# Fitting a minibinder to a PfkB family kinase

The target is a PfkB family carbohydrate kinase from Actinomycetes, possibly just one domain of it. The site centres on a helix with a largely hydrophobic face and an acidic residue near one end, flanked by loops and a short strand.

Target sequence: MLAEAGPQAAPDLLKPNAEELTQLGGGDPEELEAAAAAGDLRPTVVSARRLLERGVGAVLTTLGGSGAVLVTAEGAWFGRAPKITVRSTVGAGDSALSGYLLGSLRGLPERDRVALAVAYGSAAAQLPGTGLPGPDHVDPSGVETSDIHL

The starting binder, 66 residues long: MSFAFLMRVYSDPDSLSLILYLIDSNGKRDRRIIDLSPIKDEDDDKKLVEAIRDFTKEVEEKRKRR

The two are predicted to dock like this:
Amino acid sequence: MLAEAGPQAAPDLLKPNAEELTQLGGGDPEELEAAAAAGDLRPTVVSARRLLERGVGAVLTTLGGSGAVLVTAEGAWFGRAPKITVRSTVGAGDSALSGYLLGSLRGLPERDRVALAVAYGSAAAQLPGTGLPGPDHVDPSGVETSDIHL
Amino acid sequence: MSFAFLMRVYSDPDSLSLILYLIDSNGKRDRRIIDLSPIKDEDDDKKLVEAIRDFTKEVEEKRKRR
Repeated sequence: MLAEAGPQAAPDLLKPNAEELTQLGGGDPEELEAAAAAGDLRPTVVSARRLLERGVGAVLTTLGGSGAVLVTAEGAWFGRAPKITVRSTVGAGDSALSGYLLGSLRGLPERDRVALAVAYGSAAAQLPGTGLPGPDHVDPSGVETSDIHL
Repeated sequence: MSFAFLMRVYSDPDSLSLILYLIDSNGKRDRRIIDLSPIKDEDDDKKLVEAIRDFTKEVEEKRKRR
């Protein structure tokens, strides 16, 4: 079946936080987070590219209040998290994954998938507890995106 | 417990399926297959968000019991 046909196949997408990314792709998670907070996403891209070398199709790294970085064979994109009042970070990563998946299913370009992921994660963080953001809570046009060049 | 999502999207002639993985730091995997049709409206979007959150919550609760 499809699930067992790919034990050698790398995943189409991996969505780590900084600590999980460095466990798999190398680097220091505190350095990645500090660099991201200072506007330098290159350490994140370097670590994620090592996973692509192992066959992973895309890596979407969540960086908390800094935003998220998507790395694929086509390039690397940063979505900057908007300034928000954080009520709960529980489930923000799940919501960011959901936003990416929705963008992918809609056929959006990579930049717009990152924007949607960050918008969903930010919306979730503004909700109390483990509340689930709906489309009405999500504004991807408010997410500043940029290309990352090594 | 740390989460990493490994996701594979497979398509076949009649449907689109998502295979979602949650992997802890020891490489232990929990898996869920989500059968999706093409997205047609906001109700389908919300179902995907909910399915992912439900799966994650289920795995978190299971792993806390150890």

The binder begins with its helix lying against the target's Asp94, Leu97, Ser98, Leu101 and Leu102. Every structure here is a prediction, and every effect on binding is a computer model's judgment rather than a measurement. Mutations are always in the binder, and the residues they touch are always the target's.

## The binder's helix and its surroundings

Trial 1 changes isoleucine 39 to tryptophan, aspartate 45 to glutamate and leucine 48 to phenylalanine. Ile39 rests on Leu105, Asp45 touches Leu102 and forms a salt bridge with Arg106, and Leu48 lies against Leu101 and Leu102. The combination is predicted to destabilize the complex. Glu45 keeps its partners and Phe48 adds Leu105, but Trp39 finds no lasting contact. The binder shifts and its Arg53 loses a salt bridge to the target's Asp94, perhaps because of the added bulk.

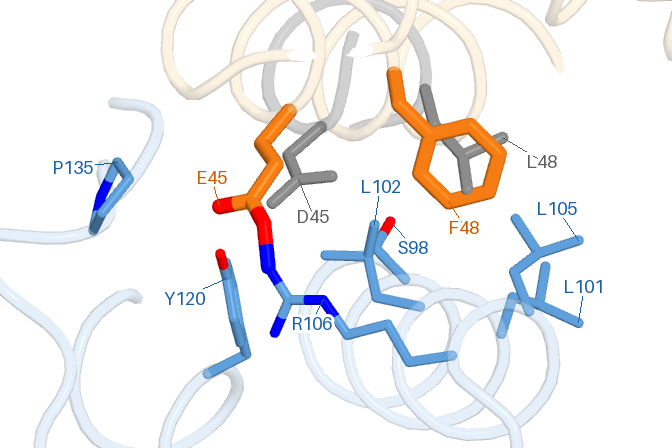
Aspartate 45 to glutamate and leucine 48 to phenylalanine near the target's Leu101, Leu102, Leu105 and Arg106, with old side chains gray, new ones orange and target residues blue. Each close-up shows one of several predicted models, with close polar atoms joined by dashes; some don't hold up in repeat predictions, and the text doesn't count them.

Trial 2, again from the start, changes arginine 31 to asparagine, leucine 36 to asparagine and glutamate 42 to valine. Arg31 has no regular partner, Leu36 sits against Leu105, and Glu42 grazes Pro135. Computed binding goes down. The binder moves, and none of the new residues holds a contact. Losing the hydrophobic cover on Leu105 is a plausible cause.

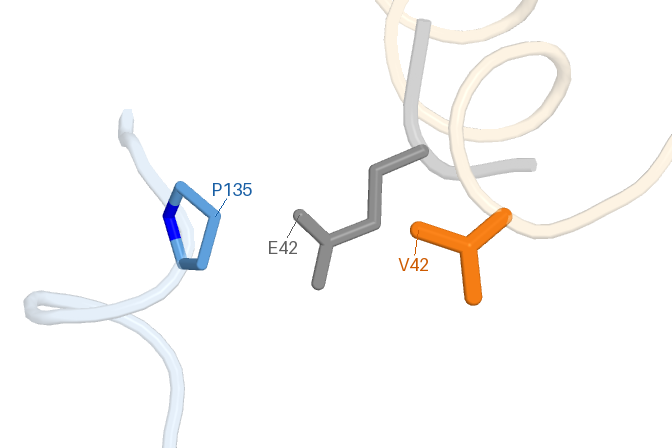
Glutamate 42 to valine, with the target's Pro135.

Trial 3 takes leucine 6 to tryptophan, arginine 8 to proline and valine 49 to serine. Leu6 brushes Pro11 and Leu13, Arg8 brushes Asp12, and Val49 nestles against Ser98 and Tyr120. These mutations are predicted to impair binding. In the shifted complex, Trp6 only skims Asp12, Pro8 has no partner, and Ser49 sits loosely. Serine probably fills valine's space poorly, and proline may disturb the binder's first strand.

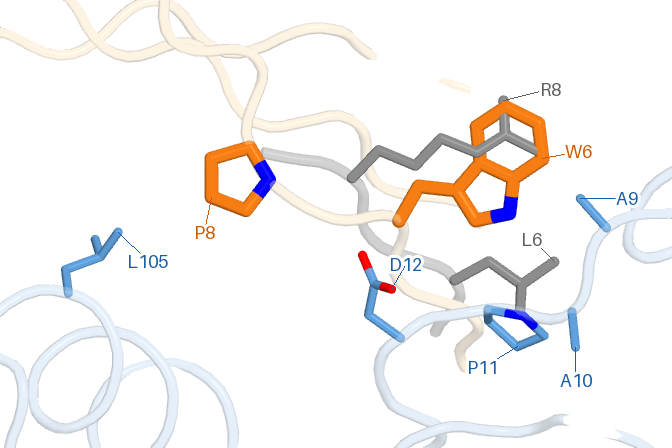
Leucine 6 to tryptophan and arginine 8 to proline near the target's Pro11 and Asp12, with the old binder laid onto the new pose.

Trial 4 changes isoleucine 52 to glutamine, arginine 53 to leucine and threonine 56 to tyrosine. All three original residues meet Asp94: Ile52 by packing, which extends to Leu97 and Ser98, Arg53 by a salt bridge, and Thr56 by a hydrogen bond. Computed binding drops sharply. The model can no longer place the binder reliably, so new contacts cannot be read. Stripping a carboxylate of its polar partners while making a neighbouring hydrophobic residue polar likely dismantles an anchor.

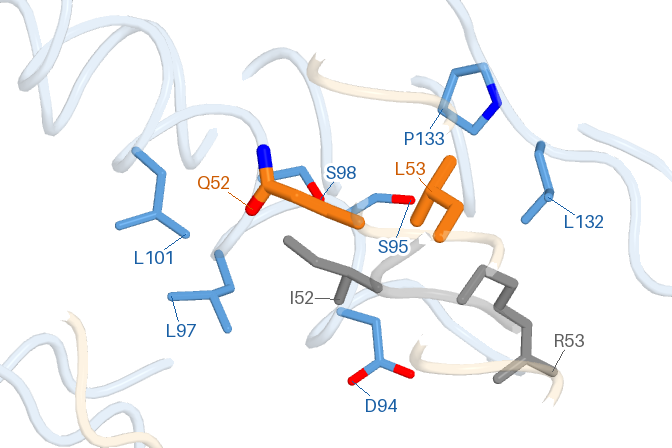
Arginine 53 to leucine and isoleucine 52 to glutamine, around the target's Asp94, Leu97 and Ser98.

## The first strand and the near end of the helix

Trial 5 makes one mutation to the starting design, alanine 4 to leucine. Ala4, in the binder's first strand, only just reaches Leu14 and Lys15. The change is predicted to stabilize the complex and becomes the running best. Leu4 settles against Pro16 and Glu20, with a backbone hydrogen bond to the latter. As the binder repositions, its Phe5 also meets the target's Gly93. The longer side chain seems to fasten the strand to a surface that alanine could not reach.

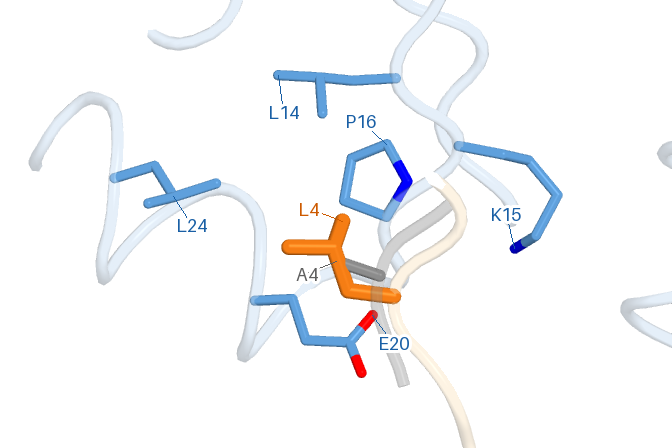
Alanine 4 to leucine, beside the target's Lys15, Pro16, Glu20 and Leu24.

Trial 6 changes phenylalanine 5 to leucine, leucine 16 to phenylalanine and glutamate 50 to valine. Phe5 pairs backbones with Lys15 and packs against it, Gly93, Asp94 and Leu97. Leu16 touches Leu105, and Glu50 touches Leu132. Computed binding falls. Leu5 retains the backbone bond and Leu97, while Phe16 and Val50 keep their partners. The binder's Arg53, however, loses hydrogen bonds to the target's Gly91, Ser95 and Gly131. That may be the cost, though no single mutation can be blamed.

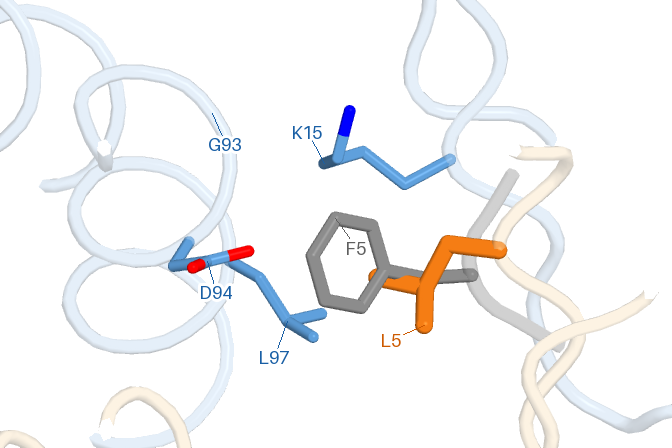
Phenylalanine 5 to leucine, among the target's Lys15, Gly93, Asp94 and Leu97.

Trial 7 changes aspartate 45 to glycine, at the position that touches Leu102 and bridges to Arg106. This is predicted to improve binding and is carried forward. Gly45 makes only glancing contact with Leu102 and Tyr120, but the binder's Leu18, Leu48 and Val49 pick up the target's Leu101, Ser98 and Tyr120, respectively. Removing the side chain may let the helix seat better, outweighing the lost salt bridge.

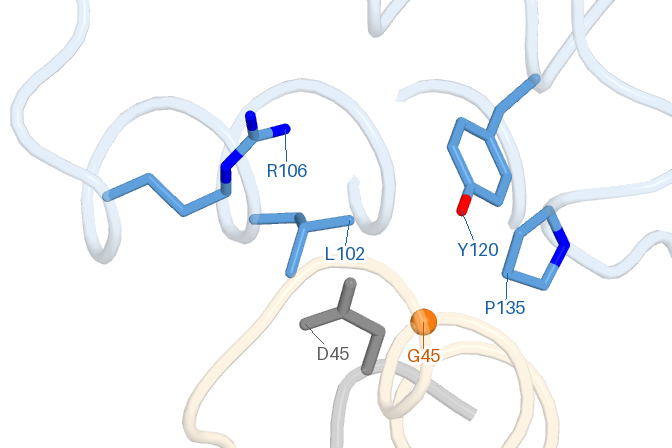
Aspartate 45 to glycine, near the target's Leu102, Arg106 and Tyr120.

Trial 8 shortens glutamate 42 to aspartate. Glu42 now leans on Arg106. Computed binding is essentially unchanged, and the running best stays. Asp42 falls out of contact, and the binder's Leu36 and Ile39 leave the target's Leu105, suggesting that this rim contributes little here.

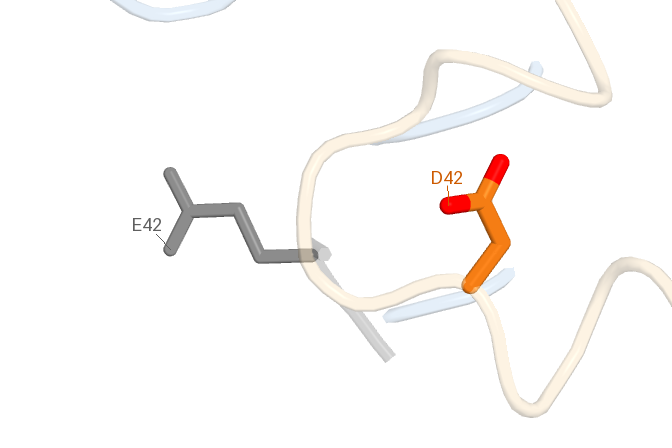
Glutamate 42 to aspartate, with the old binder laid onto the new pose and no target residue close enough to draw.

## Along the paired strands

Trial 9 changes methionine 1 to serine, leucine 6 to isoleucine and methionine 7 to valine. The binder's Met1 has no stable partner, and Leu6 touches Ala5, Pro11 and Leu14. Met7 pairs backbones with Asp12 and Leu13 while packing on Leu13, Leu97, Tyr100 and Leu101. The set is predicted to stabilize the complex, giving a new running best. Ser1 remains free, Ile6 keeps Pro11 and Leu14, and Val7 keeps the pairing, Leu13 and Leu97. The reduced packing does not explain the gain, but isoleucine and valine both favor strands and may steady this one.

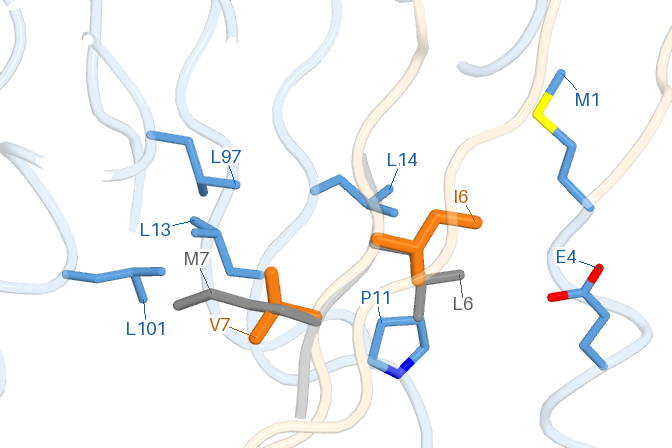
Methionine 7 to valine and leucine 6 to isoleucine, against the target's Pro11, Leu13, Leu14 and Leu97.

Trial 10 changes valine 9 to tryptophan. Val9 touches Asp12 and hydrogen-bonds to it through its backbone. Computed binding holds about level, so the mutation is not kept. Trp9 preserves those contacts and reaches Leu101 and Leu105, a reminder that extra contact need not raise predicted affinity.

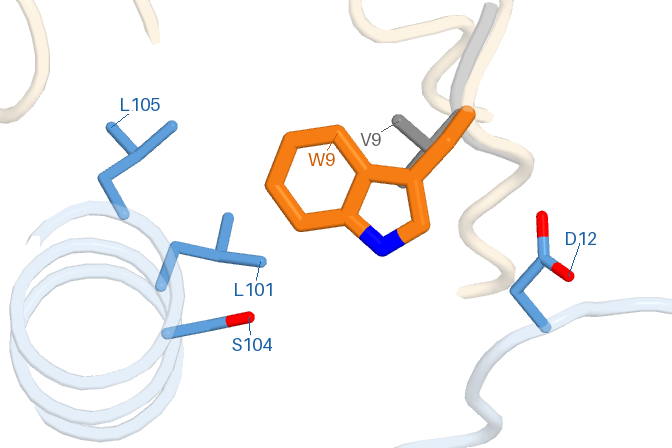
Valine 9 to tryptophan, with the target's Asp12, Leu101 and Leu105.

Trial 11 takes phenylalanine 3 to tyrosine, leucine 4 to valine and arginine 8 to lysine. Phe3 grazes Lys15 and Glu20, Leu4 packs against Met1, Pro16 and Glu20, and Arg8 hydrogen-bonds to Gln8. The trio is predicted to impair binding severely. Tyr3 gains a backbone bond to Glu20 and Lys8 a salt bridge to Asp12, but Val4 retains only its packing on Glu20. The shorter side chain may give up what trial 5 gained, although it is not tested alone.

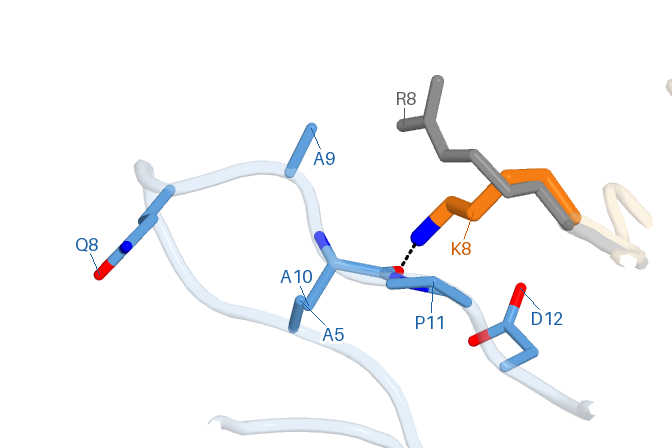
Arginine 8 to lysine, near the target's Gln8, Ala10, Pro11 and Asp12.

Trial 12 combines valine 9 to tryptophan with lysine 46 to isoleucine and glutamate 50 to lysine. Val9 sits at Asp12, Lys46 on Pro135 and Glu50 on Leu132. Computed binding goes up, and all three mutations join the running best. Trp9 spreads over Leu101, Ser104 and Leu105, while Ile46 and Lys50 both rest on Leu132. Since tryptophan alone made no clear difference, the helix mutations probably matter, by themselves or together with it. Isoleucine is a natural partner for that loop's leucine.

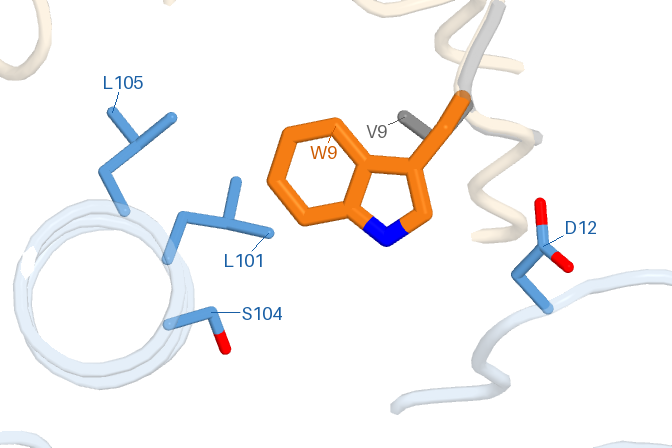
Valine 9 to tryptophan, beside the target's Asp12, Leu101, Ser104 and Leu105.

## Side chains around the central helix

Trial 13 changes phenylalanine 5 to threonine, valine 7 to leucine and isoleucine 46 to valine. Phe5 and Val7 both touch Leu97, among other partners, and Ile46 touches Leu132. This is predicted to destabilize the complex greatly. The backbone pairing survives, but Thr5 packs only on Lys15, Leu7 trades Leu97 for Leu101, and Val46 merely skims Pro133 to Pro135. The binder's Leu20 also leaves the target's Leu97, so uncovering that leucine is a likely contributor.

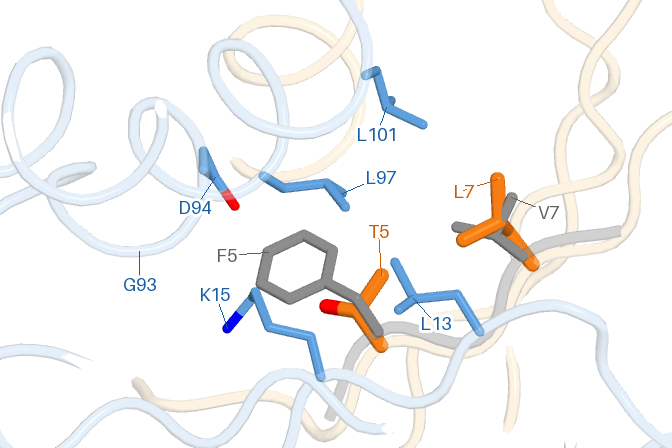
Valine 7 to leucine and phenylalanine 5 to threonine, near the target's Leu13, Lys15, Leu97 and Leu101.

Trial 14 changes tyrosine 21 to tryptophan, on the binder's second strand, where Tyr21 has no consistent partner. Computed binding hardly moves, and the running best stands. Trp21 finds no partner either, which probably explains the indifference.

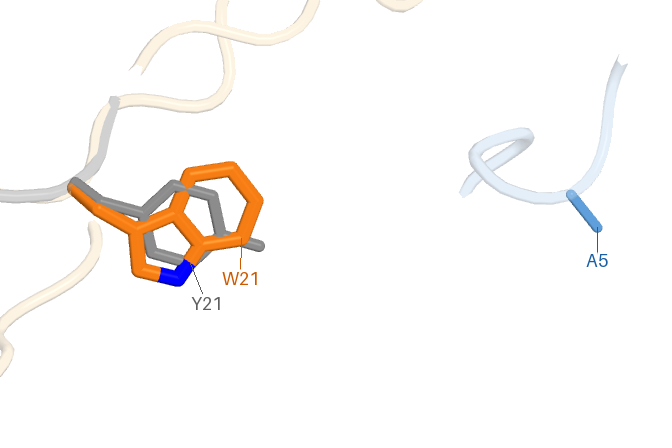
Tyrosine 21 to tryptophan, with the target's Ala5.

Trial 15 changes leucine 48 to glycine, at a helix position that lies against Leu102. The mutation is predicted to impair binding. Gly48 only brushes Ser98, and the binder's Trp9 loses the target's Ser104. Unlike at position 45, glycine here removes a hydrophobic side chain, probably leaving a gap and loosening the helix.

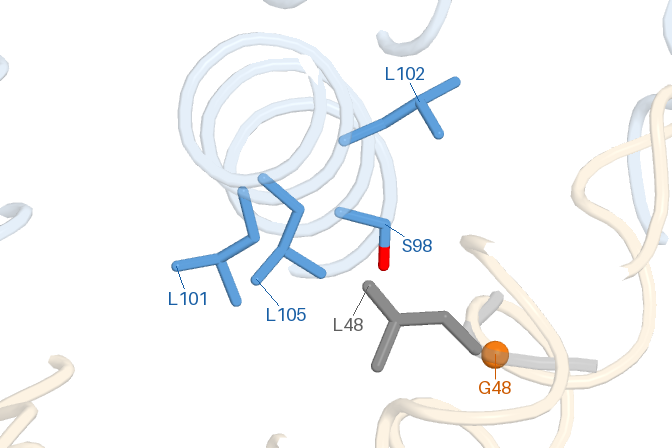
Leucine 48 to glycine, facing the target's Ser98, Leu101, Leu102 and Leu105.

Trial 16 changes phenylalanine 5 to proline. Phe5 still contacts Lys15, Gly93, Asp94 and Leu97. Computed binding stays about the same, and the mutation is not adopted. Pro5 keeps a backbone bond with Lys15, presumably through its carbonyl, and packs on Lys15 and Leu97. An aromatic ring appears dispensable here, so its loss alone is unlikely to explain trials 6 and 13.

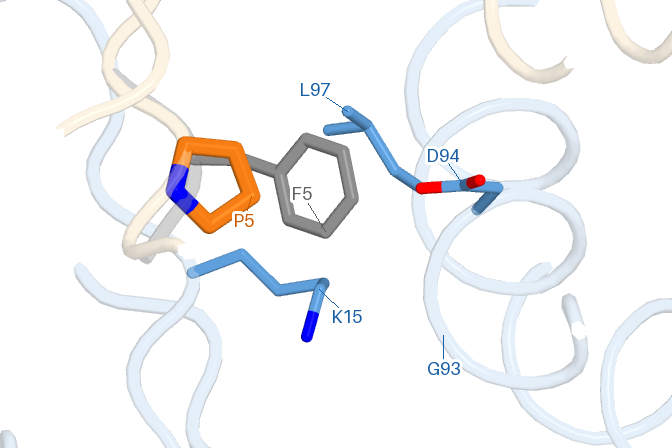
Phenylalanine 5 to proline, among the target's Lys15, Gly93, Asp94 and Leu97.

## What this target wants

The best design overall comes from trial 12 and carries the mutations of trials 5, 7, 9 and 12. Its interface is modelled confidently, and it is predicted to bind far better than the start.

Final sequence: SSFLFIVRWYSDPDSLSLILYLIDSNGKRDRRIIDLSPIKDEDDGIKLVKAIRDFTKEVEEKRKRR

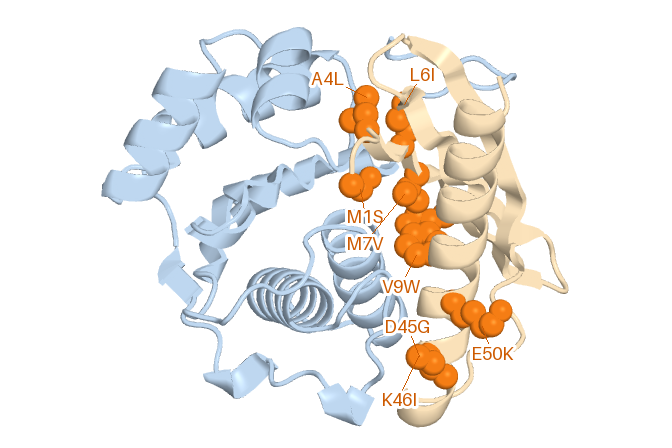
The whole final complex, with the target pale blue, the binder pale orange and the side chains that differ from the start as orange spheres.

The predictions favor a binder strand paired with the target's Asp12 to Lys15. Leucine at binder position 4 reaches Pro16 and Glu20, β-branched residues fit at 6 and 7, and nonpolar side chains at 5 and 7 cover Leu97. Tryptophan fits at 9 but offers no clear gain alone.

On the binder's helix, they favor Arg53 and Thr56 as polar partners for the target's Asp94, with hydrophobic Leu48, Val49 and Ile52 along the target's helix. Glycine beats aspartate at 45, and the best design has Ile46 and Lys50 against the target's Leu132.

They argue against removing the binder's Leu48 side chain and, with less certainty because the mutations came in groups, against shortening its Leu4, uncovering the target's Leu97 or replacing the partners of the target's Asp94. Peripheral salt bridges appear to be poor compensation for losing any of these.